Scientist: What is the target, and where does the binder sit?

Colleague: It is a NimA-like, FMN-containing flavoprotein from Pseudomonadota, in the pyridoxamine 5'-phosphate oxidase superfamily. The site is mostly helices and loops, with alanines among charged side chains. Every structure and binding effect we discuss is inferred by computation, not observed.

Scientist: The target sequence is: MSTPSEPSSTASSARSRVRRRPERAHYDADTVAAILDSALVCHIAFQWEGSVHALGTAHWREGDHLYIHGARASRMLKALAAGQACVTVTQVDGLVFGRTPLHHSMNYRSLVAYGQFEPVEDEAEKAARLQAFIERLAPGRWATLRPMNDKELAATAVLRLPLDEVSAKIRDHGVIDEASDLGWPVWAGVVPLALRRGAPVADGQSRVAEAPARLGAIVPPV

The starting 66-residue minibinder is: NARLRQLRTEKAQALLAAAVAAAAHDYLVKNGGDPQTIEWLRKGAVLFTRVAGVFQADIDRVLRRM

Predicted complex (target, then binder):
């Protein structure tokens, strides 16, 4: 059973205001966090050398900040630290099948965040954020890994974005058809979609034959 | 507080990582391991102890705002 989420009250800025389907808009920190934590990859739009660019990259949230990482030499990461960015995350939760073409849609949880990425320069701060990233993928993993060395840490950039200007948009309800179409003899309803971890596939050179528990299991929502 | 629980978990994982690096370091020293790997593990243990300190500072900031 699908119950629509209650919209929250106000955008933090004009550019973050949801204007299309504002009844689906959410601005509260808990909704923003849940959407960010449900997704593994974000997409970042930014302007660089007179053009709009997009970058898809792994992200993670710690408190009221979004984090990304990559190579320190990356020109695109340097551009992100130098200007304004727009981050989006989208999860598609279902396919909605109405009785007419007009009433087909998707259920989704989406988010747009605005701001400027800030580099994390301190070595221990950078390592802490990278620990959080690894631990998000698999709790307990960080301590089992070979420690990063000085060269690796220096070659890695970590950037953060304050979650100050964020809007979410959610559709989480069923079919809406015109009353006059309800008698049409076609199936209507919702097909849920979910992201799941499959069975682990070992690296052919793995010195440990069996994957640790829970890497391939369906992880319940947090 | 979910934020505090997460931060305390991260601090514990950092301390565990430091302990693992220190144990591996001690093993290689005792058994004649590669000198560069030994130094690398020593630096790693120090770094991960500092990382635990970063998470403690995060915890302290959250507690001050409560």

What happens with the binder replacements L41Y and L47F?

Colleague: In the binder's second helix, Leu41 rests on target Pro147, and Leu47 on target Glu123, Ala124 and Ala127. This mutant is inferior to the start by the score. It has no reliable placement, so crowding by the larger rings is only a guess.

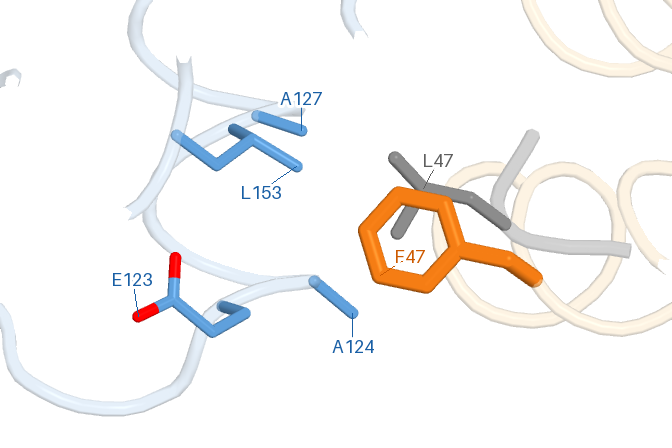
L47F is shown near target Glu123, Ala124, Ala127 and Leu153, with the old side chain gray, the new one orange and target residues blue. The close-ups each come from a single predicted structure, whose polar contacts are dashed; a bond that most other predictions lack is treated as absent in the text.

Scientist: What about F48Y, in the same helix?

Colleague: Binder Phe48 lies against target Trp142 and Pro147. The predicted effect is strongly positive, and this mutant becomes the incumbent, the design to beat. Tyrosine keeps both contacts and hydrogen-bonds to the backbone of target Met148. Its hydroxyl probably adds a polar anchor without disturbing the ring's fit.

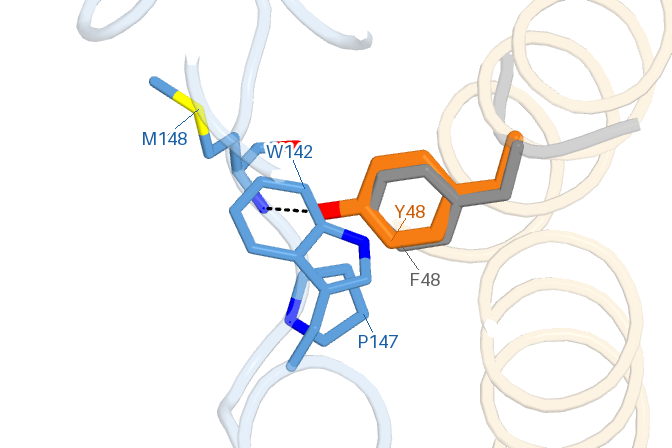
F48Y is shown with target Trp142, Pro147 and Met148.

Scientist: How do Q13R, A14L and F55Y fare together?

Colleague: In the first helix, Gln13 touches target Gln131, Glu135 and Gly140, hydrogen-bonding to the glycine's backbone, while Ala14 grazes Gln131. Binder Phe55 meets target Ala128 and Gln131. The calculation strongly disfavors the trio. No dependable bound arrangement emerges, so the contacts cannot say which replacement is responsible.

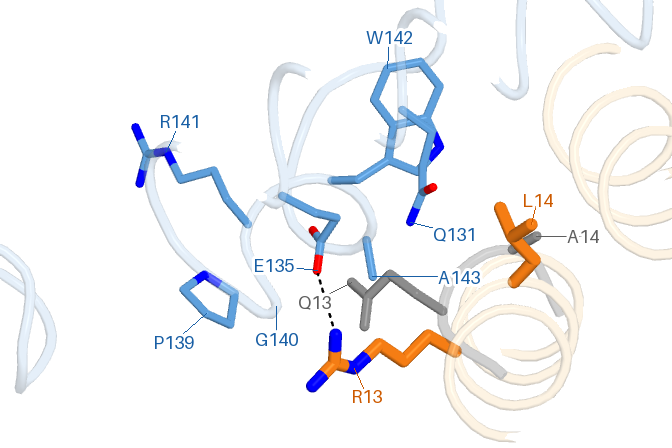
Q13R and A14L appear beside target Gln131, Glu135 and Pro139 through Ala143.

Scientist: And E10V with A14S?

Colleague: Binder Glu10 makes two hydrogen bonds to target Gln131, one involving backbone, and leans on Ala132 and the like-charged Glu135. Binder Ala14 skims Gln131. The mutant is far inferior by the score. Valine keeps the backbone bond and Glu135 but loses the other bond and Ala132, and binder Gln13 loosens from Glu135. Serine still only skims Gln131. Thinner contact may matter, as may two residues less suited to a helix.

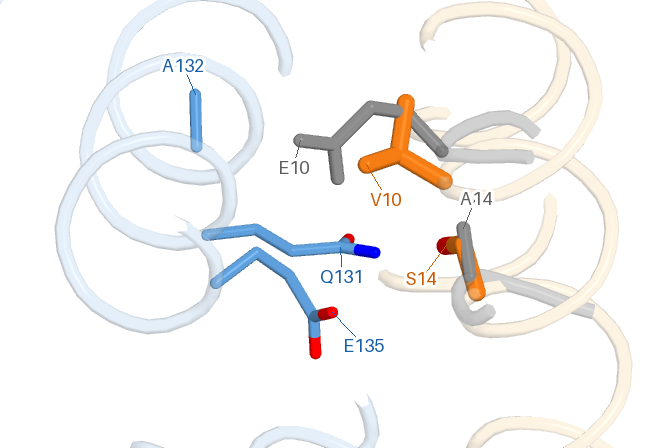
E10V and A14S are drawn with target Gln131, Ala132 and Glu135.

Scientist: What do L47P and R50L do?

Colleague: Binder Leu47 sits among target Glu123, Ala124, Ala127 and Leu153, while binder Arg50 forms a salt bridge with Glu123 and touches Ala124. The predicted effect is strongly negative, and the binder cannot be placed with confidence. Proline plausibly distorts the second helix, and leucine cannot form the salt bridge.

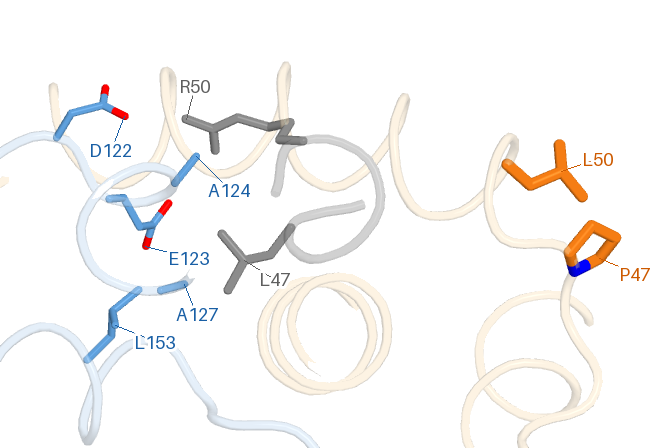
L47P and R50L are overlaid on the earlier design's pose, near target Glu123, Ala124, Ala127 and Leu153.

Scientist: How about reversing a charge with D58K?

Colleague: Asp58, in the second helix, forms a salt bridge with target Arg129, though it also lies near target Glu62. The replacement is heavily disfavored by the calculation. Lysine puts a positive charge beside Arg129, likely turning attraction into repulsion. Binder Glu10 also loses a hydrogen bond to Gln131 and its packing against Glu135.

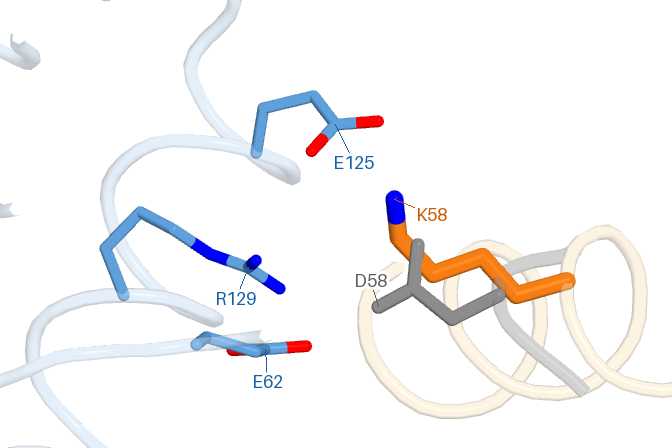
D58K is shown among target Glu62, Glu125 and Arg129.

Scientist: What of E10Q with V54A?

Colleague: Binder Glu10 engages target Gln131, Ala132 and Glu135, and binder Val54 covers target Ala124, Glu125 and Ala128. By the score, this pair is far inferior to the incumbent. Glutamine retains only the backbone hydrogen bond to Gln131, alanine hardly reaches the target, and binder Leu47 and Phe55 each lose some contact. Looser packing along both helices may explain the result.

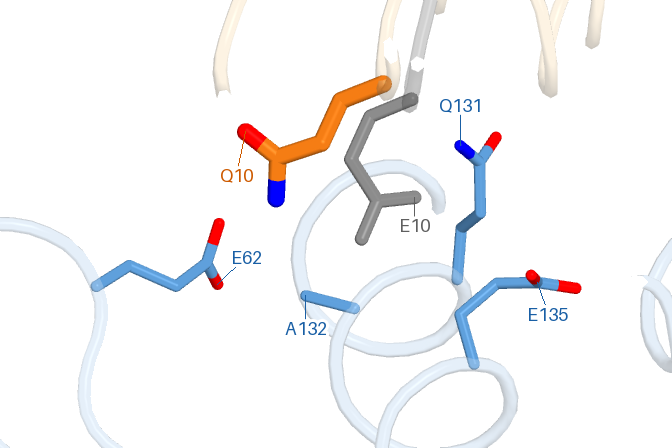
E10Q appears with target Glu62, Gln131, Ala132 and Glu135.

Scientist: And E10H with W40D?

Colleague: Glu10 has those same partners, while Trp40, in the second helix, has no consistent one. The calculation favors this mutant, which becomes the incumbent and retains Tyr48. Histidine keeps the backbone bond to Gln131 and the packing on Ala132 and Glu135. Asp40 touches target Asn149, although binder Gln13 loosens from Glu135. Relief of charge repulsion near Glu135 could help, but so could the new contact.

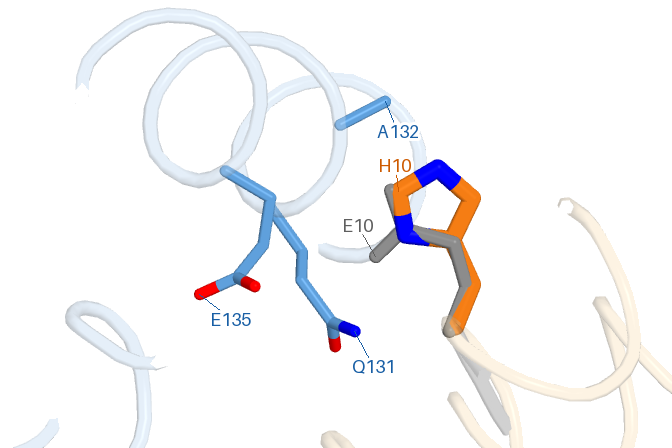
E10H is drawn beside target Gln131, Ala132 and Glu135.

Scientist: What comes of A17K, Y48F and F55I?

Colleague: Binder Ala17 rests on target Ala143, Tyr48 engages target Trp142, Pro147 and Met148, and Phe55 covers target Ala128 and Gln131. The predicted effect is large and negative. Lysine hydrogen-bonds to the backbone of target Trp142 and Leu145, and binder Gln13 gains bonds too. But Phe48 keeps only Pro147, Ile55 scarcely reaches its partners, and binder Leu16, Asp40 and Leu41 lose contacts. The new hydrogen bonds apparently cannot repay those losses.

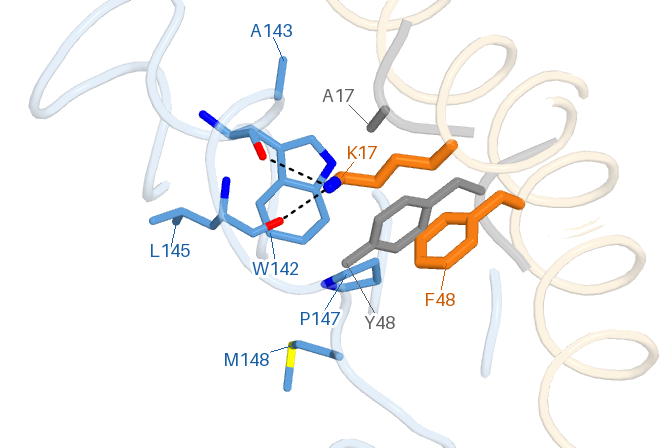
A17K and Y48F are shown with target Trp142, Ala143, Leu145, Pro147 and Met148.

Scientist: How do H10Y, Q13R and V20N compare with the incumbent?

Colleague: All lie in the first helix. His10 meets target Gln131, Ala132 and Glu135, Gln13 now only brushes Glu135 and nearby residues, and Val20 grazes target Ala143. This mutant is superior by the score, so all three replacements carry forward. Tyrosine preserves histidine's contacts. Arg13 forms a salt bridge with Glu135 and lies along target Pro139 and Gly140, Asn20 hydrogen-bonds to the Ala143 backbone, and binder Arg3 pairs with target Glu62.

The added polar pairings probably help, though none is isolated. Q13R also belongs to the disfavored trio with A14L and F55Y, so a group's outcome is no verdict on each member.

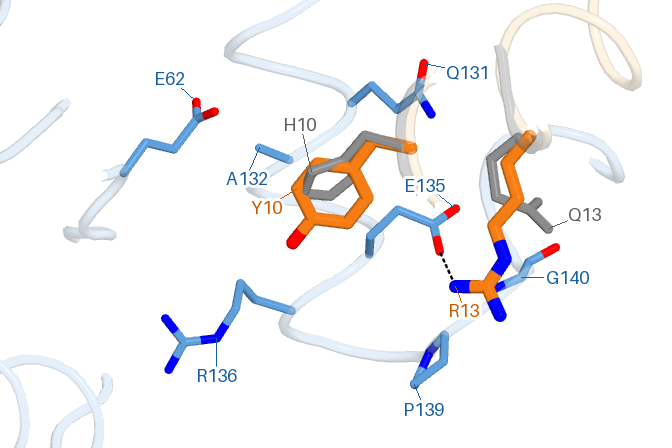
Q13R and H10Y appear with target residues including Gln131, Ala132, Glu135, Pro139 and Gly140.

Scientist: What about A17F and R50W?

Colleague: Binder Ala17 sits against target Ala143, and binder Arg50 against target Ala124. The calculation strongly disfavors the pair and gives no trustworthy placement. The bulky rings may not fit where the helices approach the target, but either could be the cause.

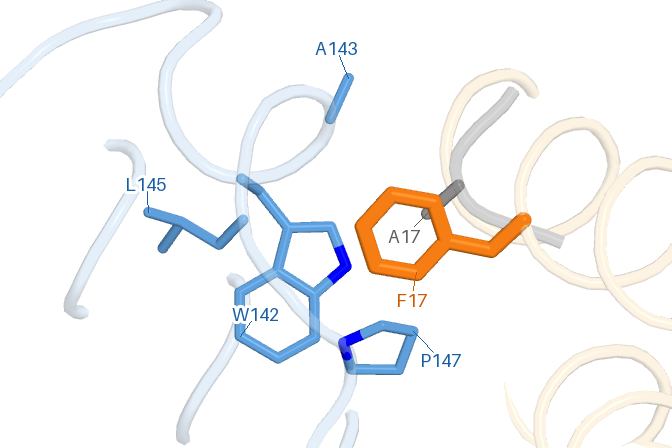
A17F is drawn near target Trp142, Ala143, Leu145 and Pro147.

Scientist: And D40N, L47G and R50V?

Colleague: Along the second helix, Asp40 touches target Asn149, Leu47 spans target Glu123, Ala124, Ala127 and Leu153, and Arg50 meets Ala124. The mutant is inferior by a wide margin in the score. Glycine makes no lasting contact, Asn40 and Val50 only skim their partners, and binder Val51 loses Ala124. Lost packing is a likely cause, and glycine may also destabilize the helix.

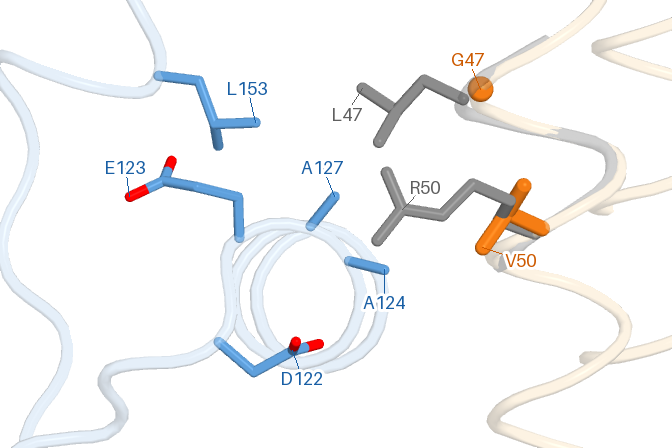
L47G and R50V are shown with target Asp122, Glu123, Ala124, Ala127 and Leu153.

Scientist: How does L47E with R50M fare?

Colleague: Leu47 and Arg50 start from those same contacts around target Ala124. Here the predicted effect is strongly negative. Without a credible bound structure the reason is uncertain, but glutamate would bring a charge onto a largely nonpolar patch, beside the target's acidic Glu123.

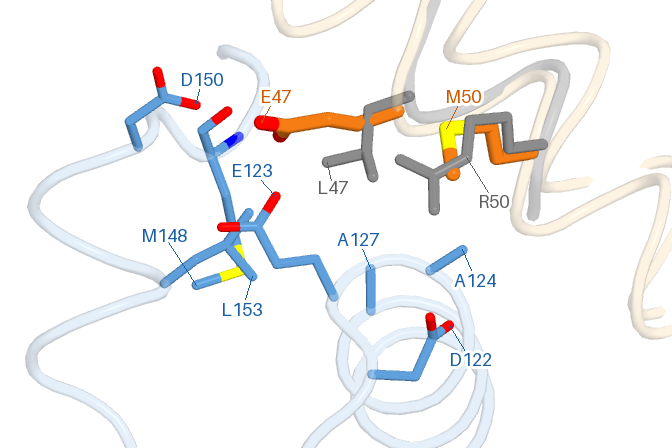
L47E and R50M are overlaid on the earlier design's pose, with target residues including Glu123, Ala124, Ala127 and Leu153.

Scientist: What happens with L16I, D40E and R50L?

Colleague: Binder Leu16, Asp40 and Arg50 touch target Ala143, Asn149 and Ala124, respectively. The combination is disfavored by the calculation. Ile16 and Glu40 keep their partners, while Leu50 hardly reaches Ala124. That shorter reach may contribute, though the contacts explain little else.

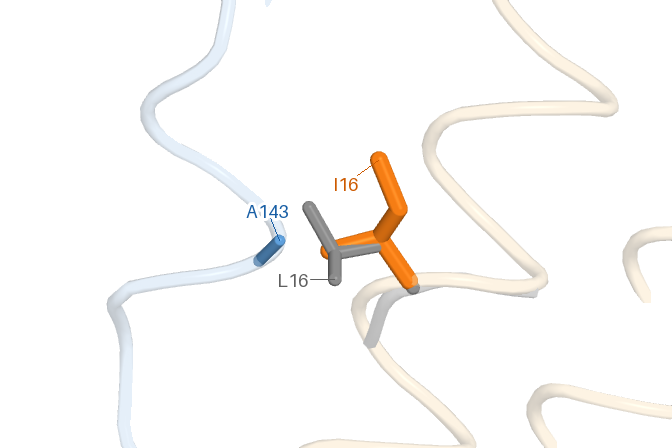
L16I appears beside target Ala143.

Scientist: And A14G with A17I?

Colleague: Binder Ala14 lightly touches target Gln131, and Ala17 rests on target Ala143. The score rates this mutant far inferior. Glycine has no stable contact, and isoleucine meets target Pro147 instead of Ala143. Binder Tyr10 loses its backbone bond to Gln131, Arg13 trades target Pro139 for Ala143, and binder Arg61 nears the like-charged target Arg129. A flexible glycine and a branched side chain may together shift the first helix.

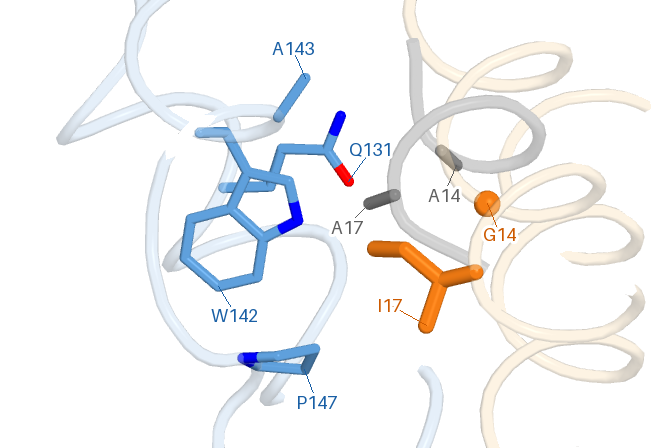
A17I and A14G are drawn with target Gln131, Trp142, Ala143 and Pro147.

Scientist: Which design is best overall?

Colleague: The incumbent carrying E10Y, Q13R, V20N, W40D and F48Y relative to the start. It is far superior to the start by the score, and its interface is predicted with confidence. Its sequence is: NARLRQLRTYKARALLAAANAAAAHDYLVKNGGDPQTIEDLRKGAVLYTRVAGVFQADIDRVLRRM

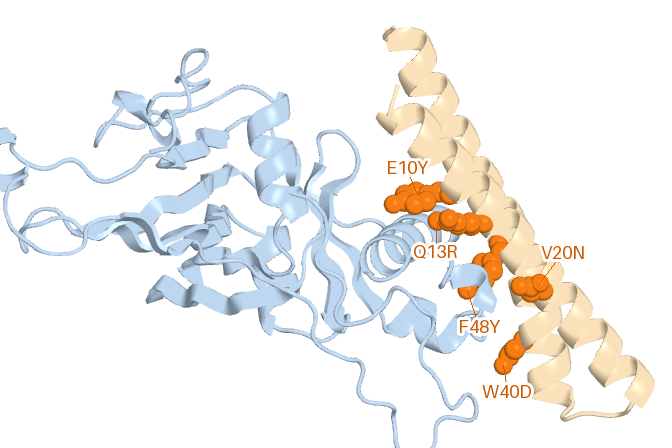
The whole final complex shows the target in pale blue and the binder in pale orange, with side chains that differ from the start as orange spheres.

Scientist: So what does this target want from a binder?

Colleague: The predictions most clearly favor two features, each isolated by a single replacement: tyrosine at binder position 48, lying on target Trp142 and Pro147 while bonding to the Met148 backbone, and aspartate rather than lysine at 58, facing target Arg129.

The other preferences come from combined replacements and are less certain. On the first helix, the predictions favor a ring at 10, arginine at 13 opposite target Glu135, alanines at 14 and 17, and asparagine at 20 reaching the target's Ala143 backbone. On the second, they favor nonpolar Leu47, Val54 and Phe55 over the target's alanine-rich helix, with Asp40 and Arg50 alongside. They weigh against proline, glycine or a negative charge at 47, extra bulk at 17, and smaller side chains at 54 and 55.